Target, a GNAT acetyltransferase domain-containing protein from Thalassobacillus: MITVKEISAEDTYRLRHKSLSQNQSMREYHYQGDHLDTTFHLGAFENQKIAGIASFYMETTNAIHSHKQFRLRGLEIPDQDQSLRIATTLLHKANRILYHGNVEYIWCIVKTAARPFYERMGFSPAGETFEIDPSGSQVILYKEVEKP

Starting design, a 94-residue minibinder: MSELLQILRESFKRRRRKSPSLVRLVDRLFEAIEREFGGDEELTEEEGNEAEENVLEVFRRGIREDENGDMTPEVKESFQKTLRHIFILLRRKR

Predicted structure:
Amino acid sequence: MITVKEISAEDTYRLRHKSLSQNQSMREYHYQGDHLDTTFHLGAFENQKIAGIASFYMETTNAIHSHKQFRLRGLEIPDQDQSLRIATTLLHKANRILYHGNVEYIWCIVKTAARPFYERMGFSPAGETFEIDPSGSQVILYKEVEKP
Amino acid sequence: MSELLQILRESFKRRRRKSPSLVRLVDRLFEAIEREFGGDEELTEEEGNEAEENVLEVFRRGIREDENGDMTPEVKESFQKTLRHIFILLRRKR
């Protein structure tokens, strides 16, 4: 039983911090645009405990021919056995919100190794892979916002 | 009002909750947005331009009525950017 709700940027910080908290000197879990008026964040809750997060930003990529795009960042689900189920639930809620907001596409930049996971949720590549240090090989993925 | 617009409205107000006058202005802006764009009918280019101008006039009135100095240049820029983005979403293709 998963409930998806809008959450604050601050609510995302714990799960975005993928490293064990033992190395707390680096806090690279704040993303550009987290506090913009056009940004929203979703949390998936299971038994009233946050089980996953995703953030959505009104940004465009030139890889997609549309002015009505949102960028997905910070999809974090600690329980890997449940990751597809929780991510699908988050994206289903986001799709409903964005569809009724006249948004046409969701896109993201992900590590190439993660591409199959996103493709199971309906994402497709928007171009060739590229290298970004230190993250390695990455790809832009996109998905059309569909009628719920 | 769509769920996205409701989320954006609350986000706008949350960032400005220390200023009751700015919170009221956000409410007036979103009420105007719903009044001008909330119908099911697709607006013509001319109707869309007029709808945007009507919302912008509410914003300009808020600037003129700012007696407490809450509408700093930075706040004004933020409102303008957000309104432009919202208008992009509300102007349907063709």
């Amino acid at each position: 039983m998963i409930t998806v709700k809008e959450i604050s940027a601050e609510d995302t910080y714990r799960l975005r911090h993928k490293s064990l908290s033992q190395n707390q000197s680096m806090r690279e879990y704040h993303y550009q645009g987290d506090h913009l008026d056009t940004t929203f964040h979703l949390g998936a809750f299971e038994n009233q405990k946050i089980a996953g997060i995703a953030s959505f930003y009104m940004e465009t990529t030139n890889a997609i021919h549309s002015h009505k795009q949102f960028r997905l960042r910070g999809l974090e689900i600690p329980d890997q056995d449940q990751s597809l189920r929780i991510a699908t639930t988050l994206l289903h809620k986001a799709n409903r919100i964005l569809y009724h907001g006249n948004v046409e596409y969701i896109w993201c930049i992900v590590k190439t190794a993660a591409r199959p996971f996103y493709e199971r949720m309906g994402f497709s590549p928007a171009g060739e892979t590229f290298e970004i240090d230190p993250s390695g090989s990455q790809v832009i993925l996109y998905k059309e916002v569909e009628k719920p | 009002m769509s769920e996205l617009l409701q989320i954006l409205r609350e986000s706008f107000k949350r960032r400005r909750r220390k200023s009751p006058s700015l919170v009221r202005l956000v409410d007036r802006l979103f009420e105007a947005i719903e009044r001008e764009f909330g119908g099911d009918e697709e607006l013509t280019e001319e109707e869309g331009n007029e709808a945007e101008e009507n919302v912008l006039e509410v914003f300009r009135r808020g600037i003129r009525e700012d007696e407490n100095g809450d509408m700093t240049p930075e706040v004004k820029e933020s409102f303008q950017k957000t309104l432009r983005h919202i208008f992009i979403l509300l102007r349907r293709k063709r």

The site on the target comprises a hydrophobic patch (F40, F70, I97) bordered by charged residues (E6, K93, R96), a loop from H35 to T39, and a surface around M58, H67 and K68. Binder helix 1 runs from the patch to the loop, while helix 4 and the tail extend from the loop across the M58 surface. All structures and effects on binding described here are computed estimates, presumably reasonable but not measured. Each trial modifies the best design so far, called the reference.

In trial 1, L4W with L8Y appears to compromise predicted binding severely. In the reference, binder L4 rests against target F40, F70, I97 and G101, and L8 against target T38. The variant cannot be placed reliably, which suggests that this face of helix 1 lacks room for both aromatic rings. Neither is kept.

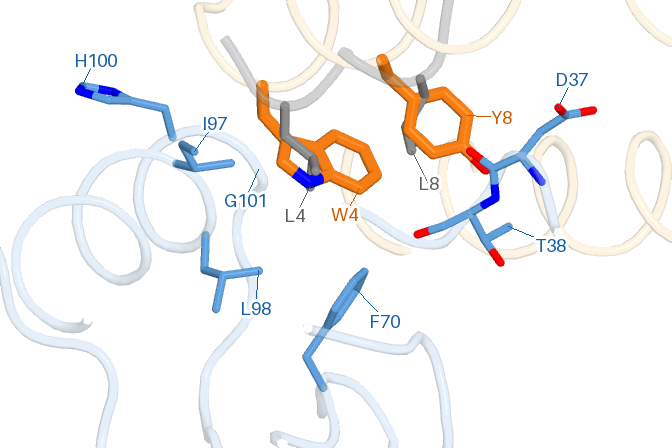
L4W and L8Y near target T38, F70, I97 and G101, with old side chains in gray, new ones in orange and target residues in blue. In every panel, a dashed line is a polar contact in that particular model; the discussion ignores those that don't recur across predictions.

In trial 2, E3S makes the modelled interaction much weaker than that of the reference. Binder E3 forms salt bridges with target K93 and R96 and lies against I97, whereas serine only grazes R96 and I97. The bridge from binder R14 to target E6 also disappears. Serine probably lacks both the charge and the reach for this basic edge, and E3 stays.

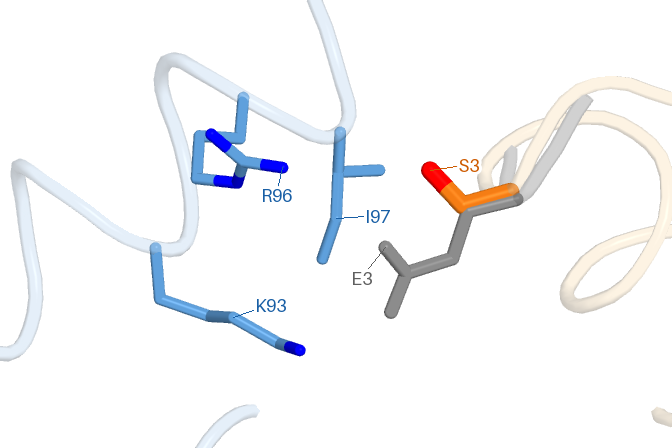
E3S with target K93, R96 and I97.

In trial 3, the E3F substitution greatly reduces predicted affinity and is rejected. Phenylalanine cannot replace the salt bridges and finds no stable contact, even with target I97. Since small polar and large hydrophobic replacements both fare badly, the negative charge is likely what matters.

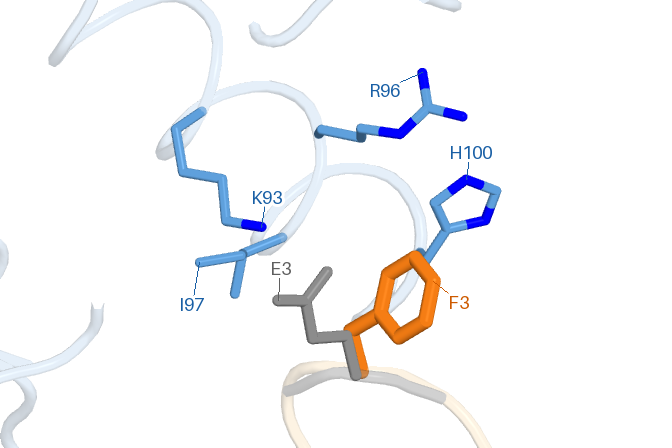
E3F with target K93, R96, I97 and H100.

In trial 4, the L8K, R15P variant is expected to bind far less tightly than the reference. Binder R15 ordinarily hydrogen-bonds to the backbone of target H35 and pairs with D37, while binder L8 meets target T38. The variant has no dependable binding geometry and is dropped. Proline may distort helix 1, and lysine may bring charge into a packed position, but these effects cannot be separated.

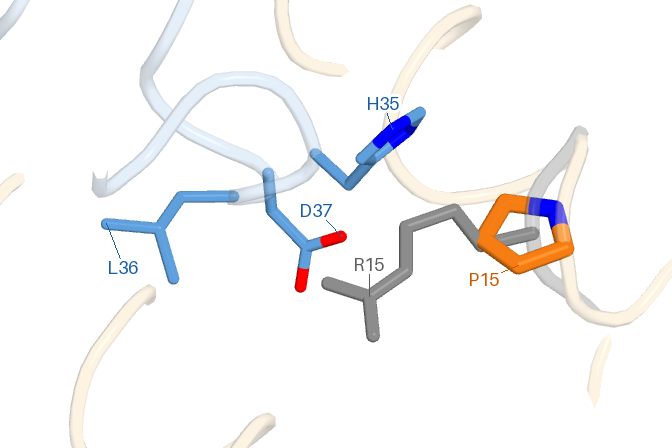
R15P near target H35, L36 and D37, with the variant superposed on the earlier design's pose.

In trial 5, H85Q appears to boost predicted binding. On helix 4, H85 lies against target T38 and M58, while glutamine retains only the M58 contact. Binder S78 also loses its hydrogen bond to target D37, and T82 its packing there, so the contacts do not explain the gain. H85Q enters the reference.

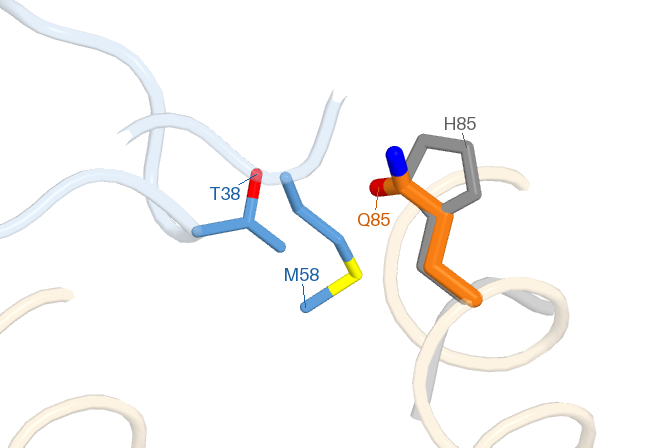
H85Q with target T38 and M58.

In trial 6, S11A makes the computed interaction much weaker. Binder S11, on helix 1, only brushes target L36 and D37, and alanine still brushes D37. So small a difference does not account for the loss, although the hydroxyl may be useful beside this polar loop. Serine is retained.

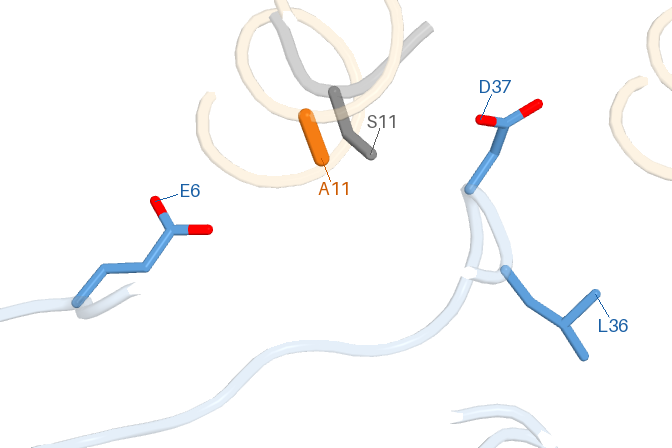
S11A with target E6, L36 and D37.

In trial 7, the L89D substitution sharply reduces predicted affinity. Near the end of helix 4, L89 nestles among target M58, K68 and V103 and makes a backbone hydrogen bond to K68. With aspartate, the binder has no well-defined placement. Losing nonpolar packing and desolvating a carboxylate presumably outweigh any attraction to K68, and leucine stays.

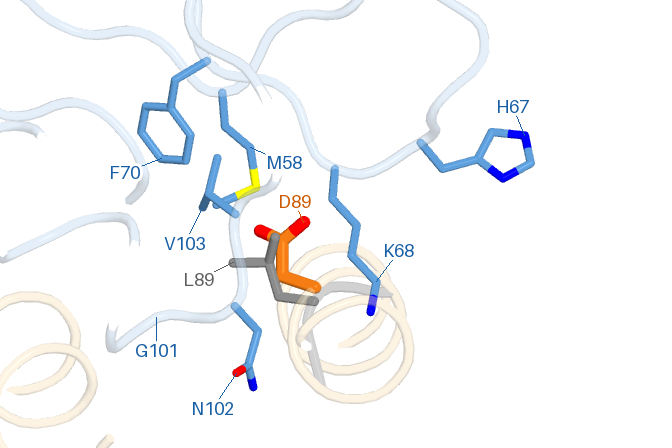
L89D near target M58, K68 and V103, with the variant superposed on the earlier design's pose.

In trial 8, the F12M, R92G variant is predicted to bind more tightly than the reference. Binder M12 leans on target D37 as phenylalanine did. In the tail, the hydrogen bond from R92 to target N102 gives way to one from the G92 backbone to target K68, and binder T82 gains packing against target T38. Glycine's flexibility may help the tail settle, but neither substitution can be credited alone. Both are carried forward.

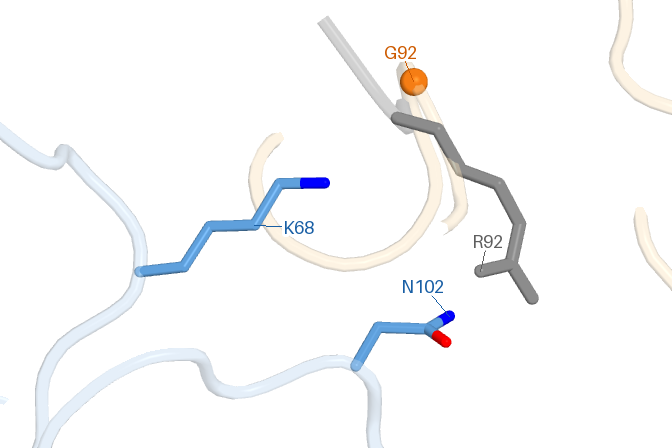
R92G with target K68 and N102.

In trial 9, R15N appears to strengthen modelled binding and is adopted. Asparagine preserves the hydrogen bond to the backbone of target H35 and replaces the salt bridge to D37 with a hydrogen bond, while binder T82 loses its packing on target T38. A short amide may satisfy this loop at a lower cost in side-chain freedom than arginine.

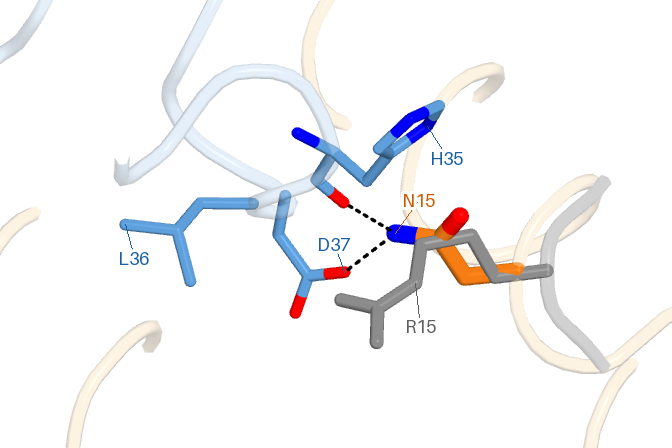
R15N with target H35, L36 and D37.

In trial 10, L8I with E10R makes the predicted interaction stronger. Isoleucine keeps the contact with target T38. Binder E10 has no lasting partner, whereas R10 forms a salt bridge with target E6, taking over from binder R14. On helix 4, Q85 gains a hydrogen bond and packing with target T38, and I88 reaches target M58, although binder S11 loses a hydrogen bond to the backbone of target D37. Reversing the charge near E6 plausibly helps, but its share is not isolated. Both substitutions join the reference.

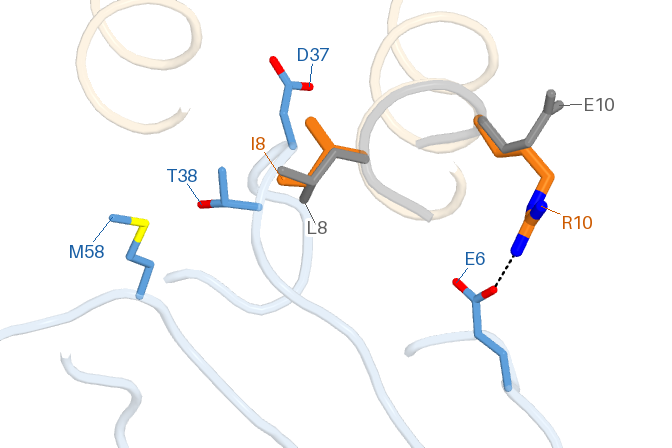
L8I and E10R with target E6, D37, T38 and M58.

In trial 11, the L4W and I7M substitutions reduce expected affinity and are discarded. Binder M7 touches target E6, F40 and I97 just as isoleucine does. W4 keeps target I97 and G101 but loses leucine's contacts with F40 and F70, and gains elsewhere, such as binder K81 against target L36, do not compensate. This suggests that tryptophan fits the patch poorly, in line with trial 1, though L4W is not tested alone in either.

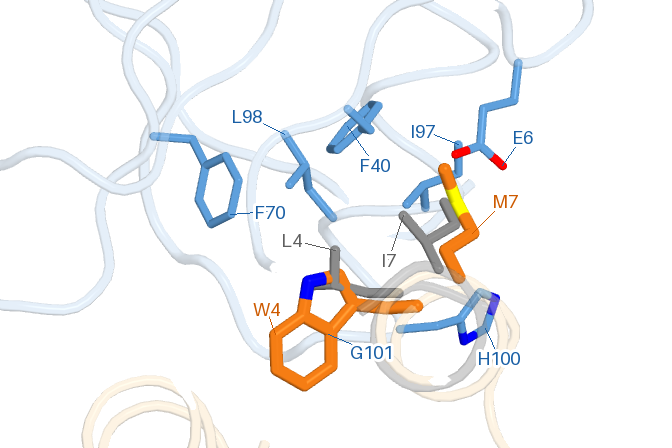
L4W and I7M with target E6, F40, F70, I97 and G101.

In trial 12, the I8Q variant is computed to bind about as tightly as the reference. Glutamine sits against target T38 as isoleucine does, and binder L89 regains packing with target K68 and V103. Position 8 thus seems to accept an uncharged polar side chain, which is reasonable beside a threonine. The reference keeps I8.

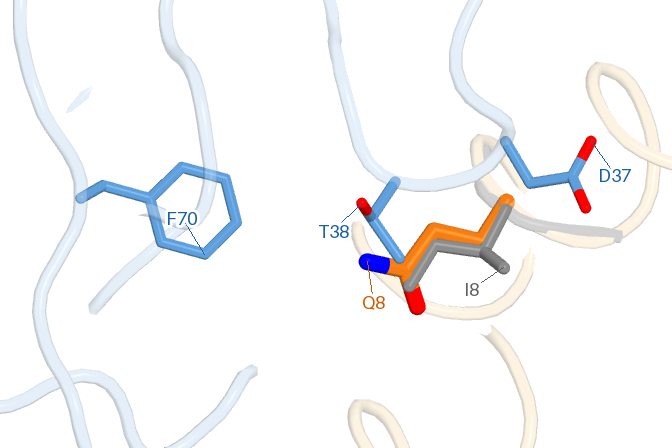
I8Q with target D37, T38 and F70.

In trial 13, R94M appears to be neutral for predicted binding. The binder's terminal arginine lies against target Y99 and N102 and hydrogen-bonds to the backbones of V103 and V145, while methionine holds no persistent contact. These interactions apparently add little, perhaps because a chain end is mobile. The reference is unchanged.

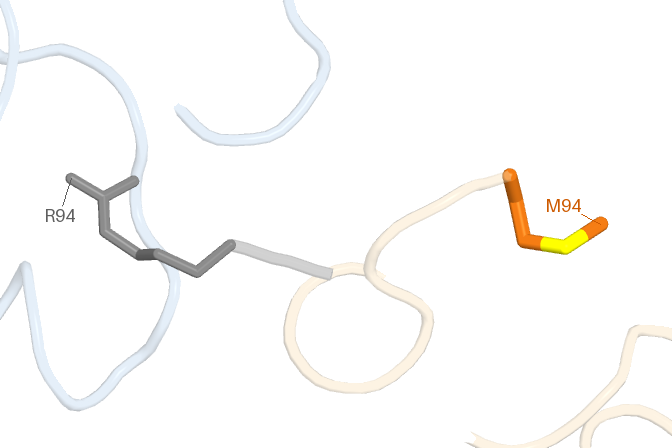
R94M, with the old binder superposed on the new pose and no target residue near enough to draw.

In trial 14, I8K with S11H makes the modelled interaction far weaker. Binder I8 and S11 rest on target T38 and D37, respectively. Neither replacement engages the target stably, and the binder sits differently. A charge at position 8, as in trial 4, or a ring at position 11 could keep helix 1 from approaching the loop. Neither is kept.

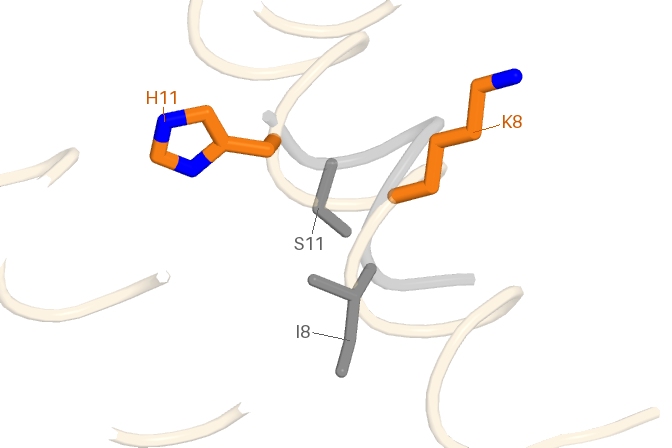
I8K and S11H, with the old binder superposed on the new pose and no target residue within drawing range.

In trial 15, the R91L substitution is about neutral with respect to predicted affinity and is not adopted. The backbone hydrogen bond from binder R91 to target K68 is lost, and leucine makes no steady contact of its own. Binder R94 also releases target Y99 and V145, again suggesting that these tail contacts are dispensable.

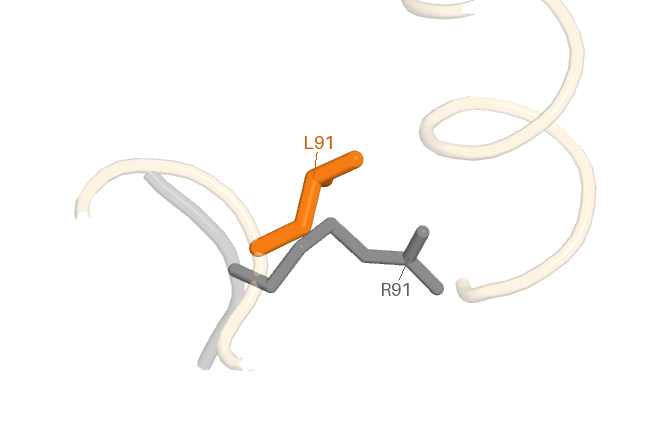
R91L, with no target residue close enough to show.

In trial 16, the K81W, K93W variant is expected to bind about as tightly as the reference. On helix 4, K81 only skims target L36, whereas W81 packs against L36 and T38. In the tail, binder K93 lightly touches target K68, and W93 has no regular partner. Binder Q85 loses its hydrogen bond to target T38, and R94 its contacts with target Y99 and V145. Gains and losses may cancel, and the reference stands.

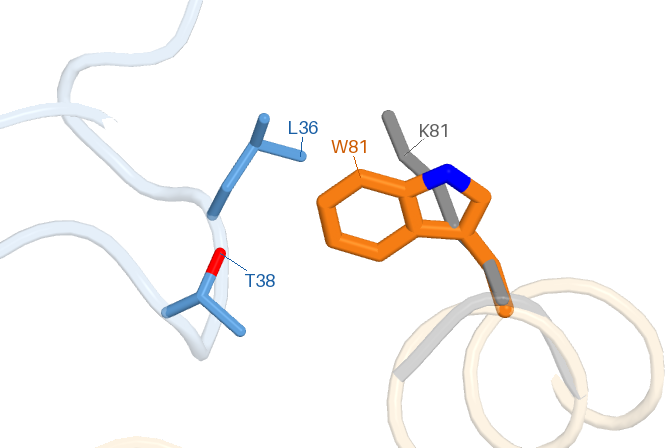
K81W with target L36 and T38.

The best design overall is that of trial 10, which carries L8I, E10R, F12M, R15N, H85Q and R92G. It is predicted to bind far better than the starting design, and its interface is modelled with confidence.

Final design: MSELLQIIRRSMKRNRRKSPSLVRLVDRLFEAIEREFGGDEELTEEEGNEAEENVLEVFRRGIREDENGDMTPEVKESFQKTLRQIFILLRGKR

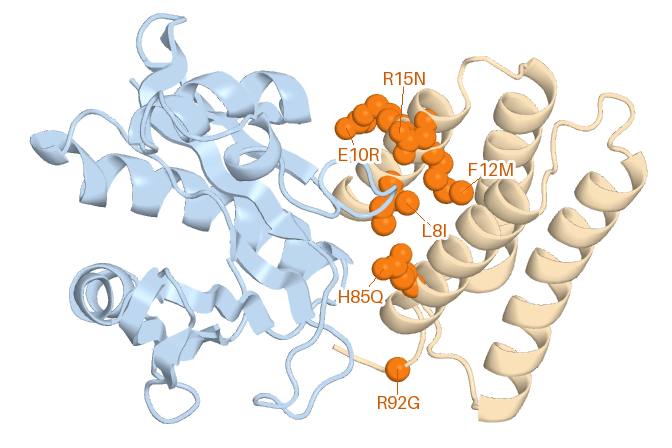
The whole final complex, with the target in pale blue, the binder in pale orange and side chains that differ from the start as orange spheres.

The predictions favor a binder whose helix 1 covers the hydrophobic patch and complements the charges around it. That means glutamate at position 3 facing target K93, and aliphatic side chains at positions 4 and 7 on the patch formed by target F40, F70 and I97. Arginine at position 10 pairs with target E6, although its benefit is seen only together with L8I.

Along the target loop, the favored residues are an uncharged, medium-sized side chain at binder position 8 against T38, serine at 11 beside D37, and asparagine at 15 bonding to the H35 backbone and to D37. Binder M12, R16 and T82 also surround target D37. On helix 4, the predictions prefer glutamine at 85 near target T38 and M58 and leucine at 89 on M58, with binder I88 alongside. Glycine at 92 is favored in combination with F12M, while tail positions 91, 93 and 94 tolerate the replacements tried.

The predictions argue against removing the acid at binder position 3, trimming serine 11 to alanine, or placing an acid at 89. On evidence from paired substitutions only, they also disfavor large aromatics at 4 and 8, lysine at 8, histidine at 11 and proline at 15.